Side-chain substitutions in a minibinder against a bacterial cold shock protein

The binder covered a face of the cold shock protein formed mainly by β-strands, where exposed aromatic side chains are bordered by polar and basic ones. All structures and binding effects described here were computed, and none was measured.

Target: MANGTVKWFNATKGYGFIAPEDGGADVFVHIRQVEQSGMSELQDNQKVSYEVETGRNGKSQATNIQAA

Starting binder (94 residues): GVEVVANGMTIYVEAVLDEENDTLTVFVEVDGLTYEEVAEDLEMQWFQEKLVKGDDIYTVSIFVELKSERIIEASWRIERGSKPVDVTIRVLRQ

In silico complex, binder last:
Amino acid sequence: MANGTVKWFNATKGYGFIAPEDGGADVFVHIRQVEQSGMSELQDNQKVSYEVETGRNGKSQATNIQAA
Amino acid sequence: GVEVVANGMTIYVEAVLDEENDTLTVFVEVDGLTYEEVAEDLEMQWFQEKLVKGDDIYTVSIFVELKSERIIEASWRIERGSKPVDVTIRVLRQ
């Protein structure tokens, strides 16, 4: 479980990035993961907790996203 | 390709489909800086990179997604400071 702040989320295009609290690389988030977490979108600068999962192309993304 | 002048940036984007290999080359030029990637997974692929020109730092985010059997959408977000520019190209796939 990691903590971060949503840098931006574009609900129309269905993706965004989370800035990790620890200052590491931004974490990609797809709208499907937001919806699977019970939300319709994320707000810019929203504080969240999340898990990181390596996807089908070897690239990581945020999953299990919760408002913090 | 598509050229946009907004928020003090001059941006050119291009997406080129290689139908034989089913890959999409995504390219951006912003204020003379260039960045290019090849998306090998057209179902969903993303890239992010920082480009530096003098004291300016540009963050380029690229998202490629298959929207239907024949439509690939490539989206760029270019940020320098707080005001981003978003550009989208839809590419037809046979």

The target's aromatic patch comprised Trp8, Tyr15, Phe17, Phe28 and His30, with Lys13, Arg32, Arg56, Asn57 and Lys59 around it. Each variant was made from, and compared with, the best design so far, called the incumbent. Substituted residues are always the binder's.

(1) Met44 to Leu was combined with Trp46 to Phe. Met44 had rested on the target's Phe28 and His30 and Trp46 on its Phe17, Phe28 and Lys59, while their backbones hydrogen-bonded to its Asn57 and Lys59, respectively. The variant scored far below the incumbent. It could not be placed reliably on the target. A branched side chain and a smaller ring may have covered the patch poorly, but their effects were not separated.

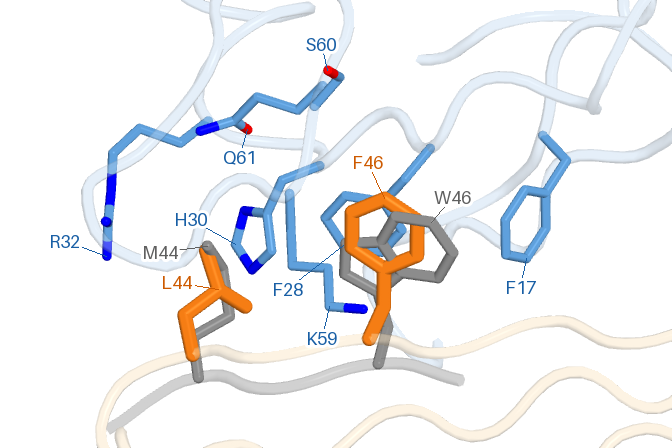
Met44 to Leu and Trp46 to Phe near target Phe17, Phe28, His30 and Lys59, with old side chains gray, new ones orange and target residues blue. These views use one predicted model apiece and draw its polar contacts as dashes; some don't hold up in repeat predictions, and the text doesn't count them.

(2) Ser61, which lay against the target's Trp8, became Met, and Glu73, which grazed its Lys13, became Arg. The pair was computed to be strongly unfavorable. No dependable binding geometry emerged. Crowding by Met and repulsion between Arg and the lysine were both plausible causes.

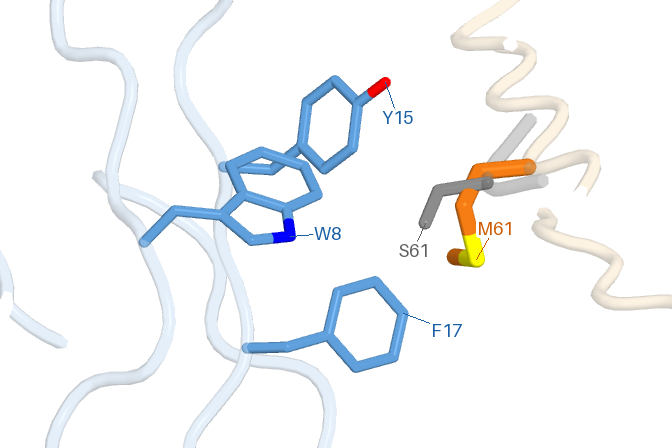
Ser61 to Met, with target Trp8, Tyr15 and Phe17.

(3) Gln45, in marginal contact with the target's Asn57 and Lys59, was changed to Lys. This was predicted to diminish binding sharply. The contacts stayed marginal, so the likely cause was a positive charge placed near the target's Lys59.

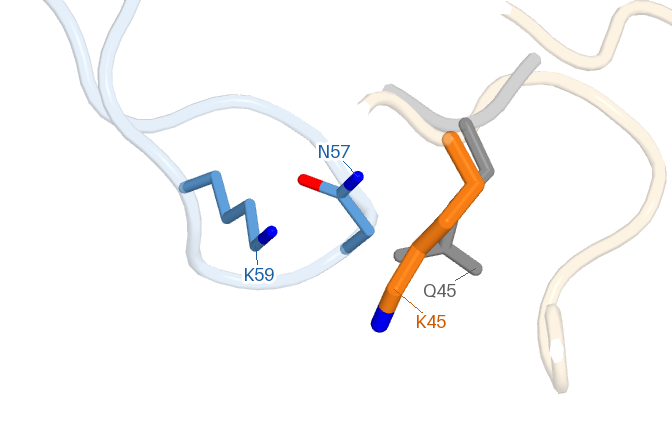
Gln45 to Lys, with target Asn57 and Lys59.

(4) Gln48 to Glu and Arg77 to Lys altered residues that leaned on the target's Phe17 and Trp8, respectively. Together they scored far below the incumbent. The binder's position became uncertain. A carboxylate beside Phe17 or poorer coverage of Trp8 could have contributed.

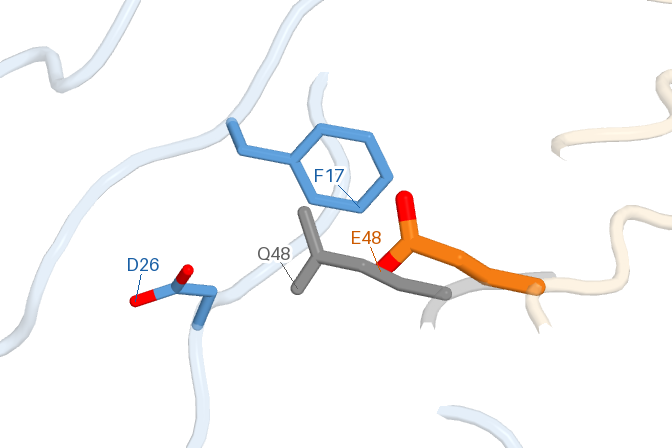
Gln48 to Glu, with target Phe17 and Asp26.

(5) Gln48 to Leu replaced the amide lying on the target's Phe17 with a hydrocarbon. The substitution was computed to be unfavorable. Leu kept that contact, and the binder's Ser61 gained a hydrogen bond to target Tyr15, so the contacts did not explain the loss.

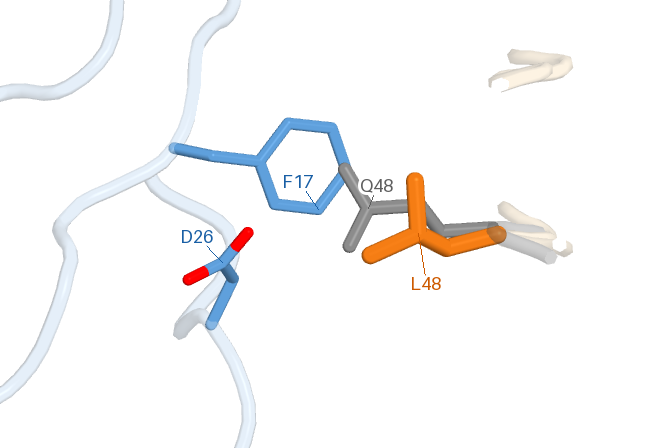
Gln48 to Leu, with target Phe17 and Asp26.

(6) Glu65, which formed a hydrogen bond with the target's His30 and a salt bridge with its Arg32, was shortened to Asp. Predicted binding was greatly diminished. The complex had no well-defined arrangement. With the charge unchanged, the carboxylate probably needed the extra methylene to reach its partners.

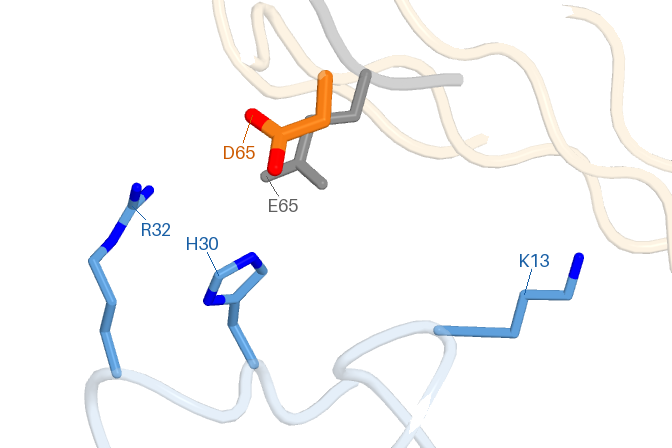
Glu65 to Asp, with target Lys13, His30 and Arg32.

(7) Arg77 to Glu reversed the charge of a side chain lying against the target's Trp8. The variant scored below the incumbent. Glu nevertheless touched the target's Trp8 and Tyr15 and hydrogen-bonded to its Asn10, while the binder's Ser61 met target Phe17 and its Ser75 bonded to target Tyr15. These additions may not have compensated for losing a guanidinium group beside the indole ring.

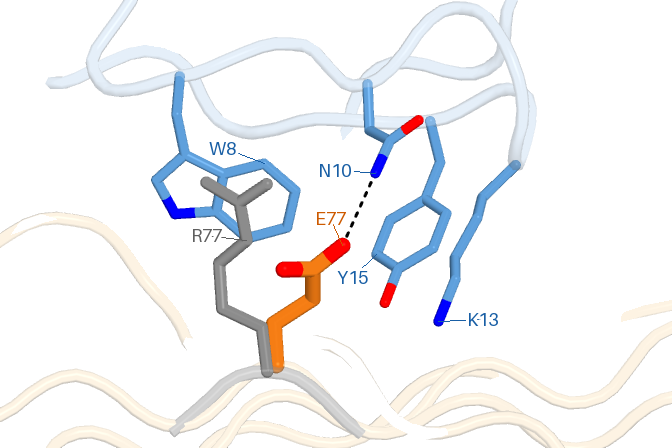
Arg77 to Glu, with target Trp8, Asn10 and Tyr15.

(8) Arg77 to Lys, now made alone, kept the positive charge next to the target's Trp8. It was predicted to diminish binding. Lys still touched Trp8, and the binder's Trp46 reached target Gln61. Charge alone thus seemed insufficient, and arginine's flat guanidinium may have suited the ring better. The drop was smaller than in variant 4, suggesting that Glu48 had added to that loss.

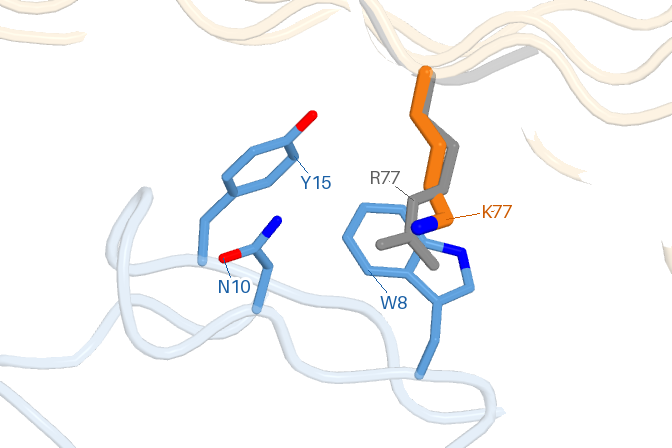
Arg77 to Lys, with target Trp8, Asn10 and Tyr15.

(9) Trp46, which spanned the target's Phe17, Phe28 and Lys59, was replaced by Glu. The computed effect was strongly unfavorable. Glu retained the Phe28 contact and the backbone hydrogen bond to Lys59, but no longer lay against Phe17 or Lys59. The site appeared to need a broad ring more than a charge complementary to the lysine.

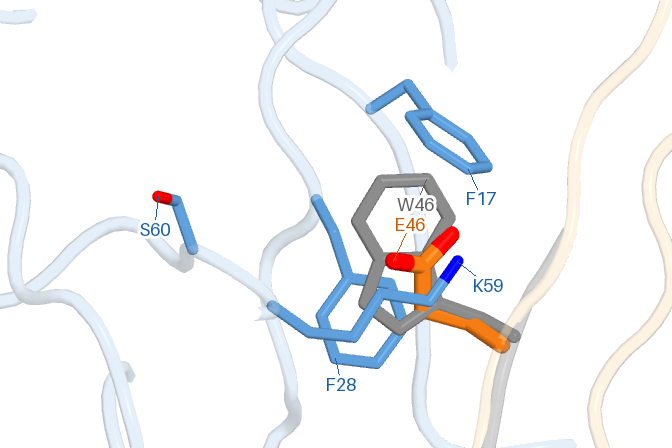
Trp46 to Glu, with target Phe17, Phe28 and Lys59.

(10) Phe63, nestled among the target's Tyr15, Phe28 and His30, became Leu. The variant scored above the incumbent and replaced it. Leu kept Tyr15 and Phe28 but gave up His30. Elsewhere, hydrogen bonds formed from the binder's Asp41 to target Asn57 and from its Trp46 to the backbone of target Ser60. The smaller hydrophobic side chain may have let the surfaces settle together more closely.

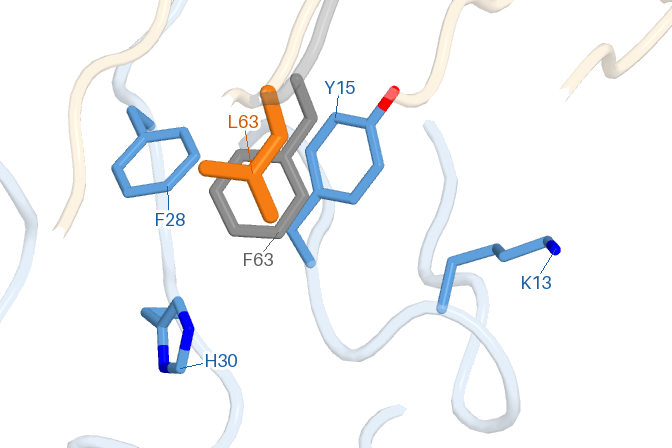
Phe63 to Leu, with target Tyr15, Phe28 and His30.

(11) Ser75 to Met accompanied Arg77 to Phe. Ser75 had only brushed the target's Lys13 and Tyr15, whereas Arg77 lay on its Trp8. The combination was predicted to diminish binding severely. Met contacted Lys13 and Phe contacted Trp8, but the binder's Trp46 lost its backbone hydrogen bond to target Lys59. The new side chains may have shifted the binder, though neither could be singled out.

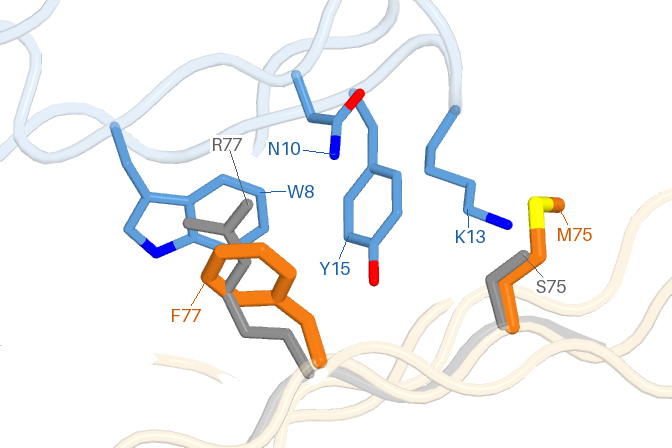
Ser75 to Met and Arg77 to Phe, with target Trp8, Lys13 and Tyr15.

(12) Gln45, at the fringe of the target's Asn57 and Lys59, was changed to Asp. This was predicted to boost binding, and the variant became the incumbent. Asp hydrogen-bonded to Asn57 and formed a salt bridge with Lys59. The binder's Trp46 exchanged target Phe17 for Asn57 and Gln61, its Ser61 gained a backbone hydrogen bond to target Tyr15, and its Asp41 and Met44 lost their bonds to target Asn57. Given the opposite result with Lys in variant 3, charge complementarity was the likely explanation.

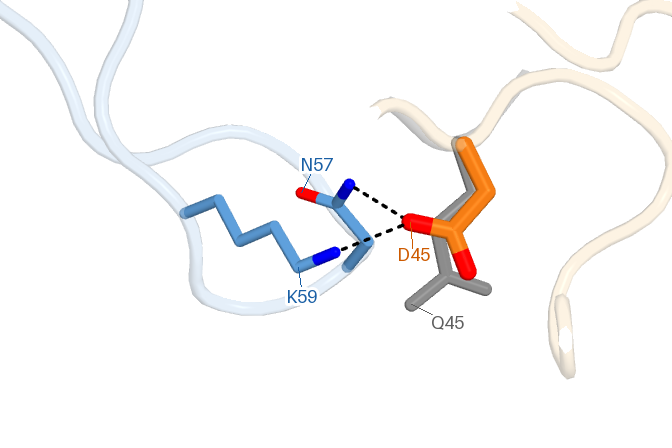
Gln45 to Asp, with target Asn57 and Lys59.

(13) Phe27 to Arg and Glu40 to Arg changed a strand residue and a loop residue, neither in persistent contact with the target. The pair was computed to be favorable and was carried forward. Neither arginine engaged the target steadily, so the contacts offered no explanation, and neither substitution could be credited alone.

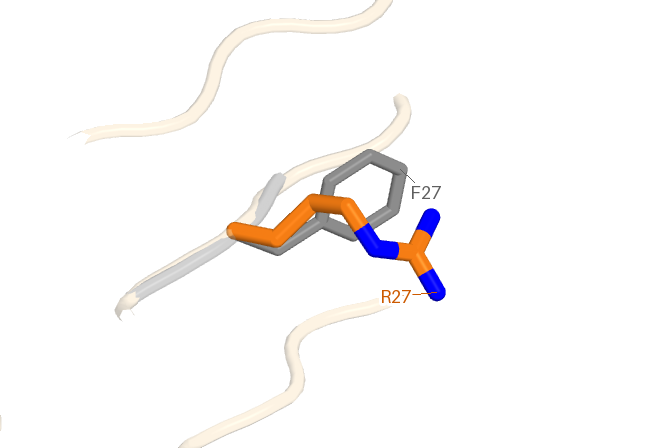
Phe27 to Arg, with no target residue near enough to be drawn.

(14) Gln48 to Phe put a ring where the amide had met the target's Phe17. The variant scored far below the incumbent. The Phe17 contact persisted. Since Leu had also fared poorly, this position may have favored a slender polar side chain, perhaps because the target's Asp26 lay nearby.

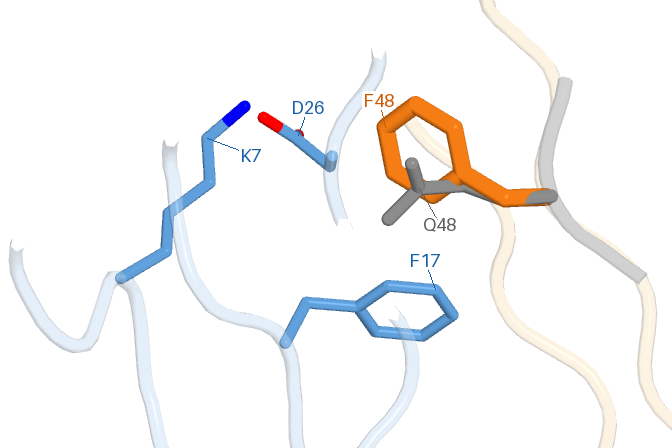
Gln48 to Phe, with target Lys7, Phe17 and Asp26.

(15) Asp41, a loop residue salt-bridged to the target's Arg56, became Asn. Predicted binding was essentially unchanged, and the incumbent was retained. Asn lay against target Asn57 instead, and the binder's Glu43 also lost touch with Arg56. The salt bridge, probably exposed to solvent, seemed to contribute little.

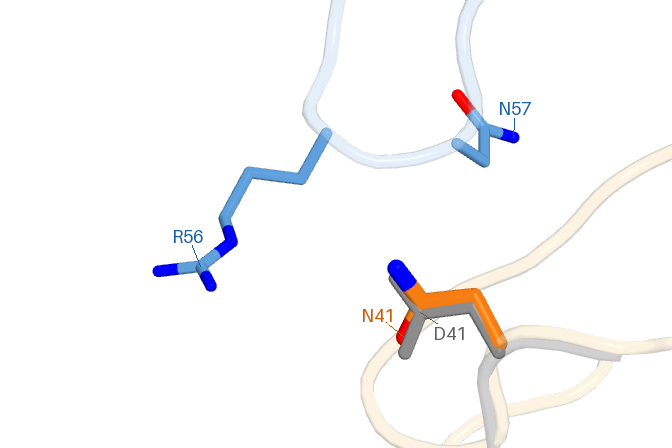
Asp41 to Asn, with target Arg56 and Asn57.

(16) Ser75, in light contact with the target's Lys13 and Tyr15, was trimmed to Ala. The variant scored about level with the incumbent and was not adopted. Ala made a backbone hydrogen bond to Tyr15, and the serine hydroxyl appeared dispensable.

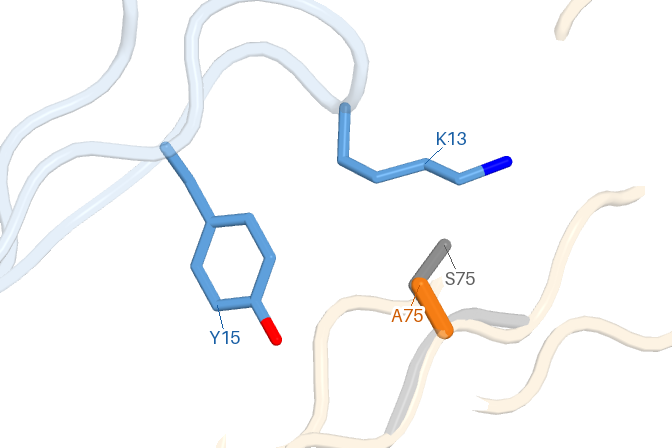
Ser75 to Ala, with target Lys13 and Tyr15.

(17) Phe47, which skimmed the target's Phe17 and Lys59, became Leu, while Arg77, on its Trp8, became Phe. The pair was computed to be highly unfavorable. No trustworthy placement was found. Phe77 was shared with variant 11, which cast suspicion on it, but it was never tested alone.

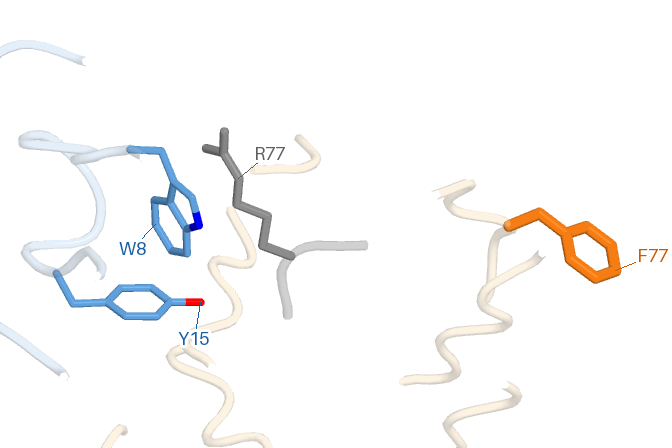
Arg77 to Phe, laid onto the earlier design's pose, with target Trp8 and Tyr15.

The best design was variant 13, carrying Phe27 to Arg, Glu40 to Arg, Gln45 to Asp and Phe63 to Leu. It scored far above the starting binder, and its interface was predicted with confidence.

Final binder: GVEVVANGMTIYVEAVLDEENDTLTVRVEVDGLTYEEVARDLEMDWFQEKLVKGDDIYTVSILVELKSERIIEASWRIERGSKPVDVTIRVLRQ

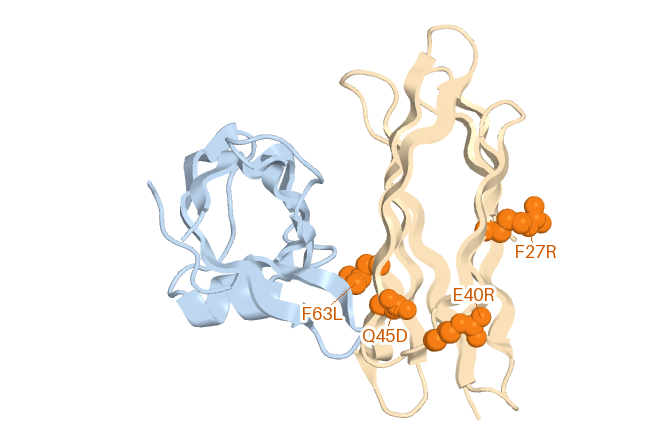
The final complex, with the target pale blue, the binder pale orange and side chains that differ from the start as orange spheres.

Overall, the predictions favored a binder that covered the target's aromatic patch with well-fitted side chains and met its basic rim with acids. At the center, they favored Trp46 against target Phe28 and Lys59, flanked by Met44, and Leu over Phe at position 63 against target Tyr15 and Phe28. At the edges, they favored Asp45 beside target Lys59, the full reach of Glu65 toward target His30 and Arg32, Arg77 on target Trp8, and Gln48 on target Phe17. Asn at binder position 41 and Ala at 75 were tolerated. The changes to avoid were a positive charge at 45, an acid in place of Trp46, a hydrophobic residue at 48, a shorter acid at 65, and Lys or Glu at 77. Added bulk at 61 or 75 was suspect, though tested only in combination.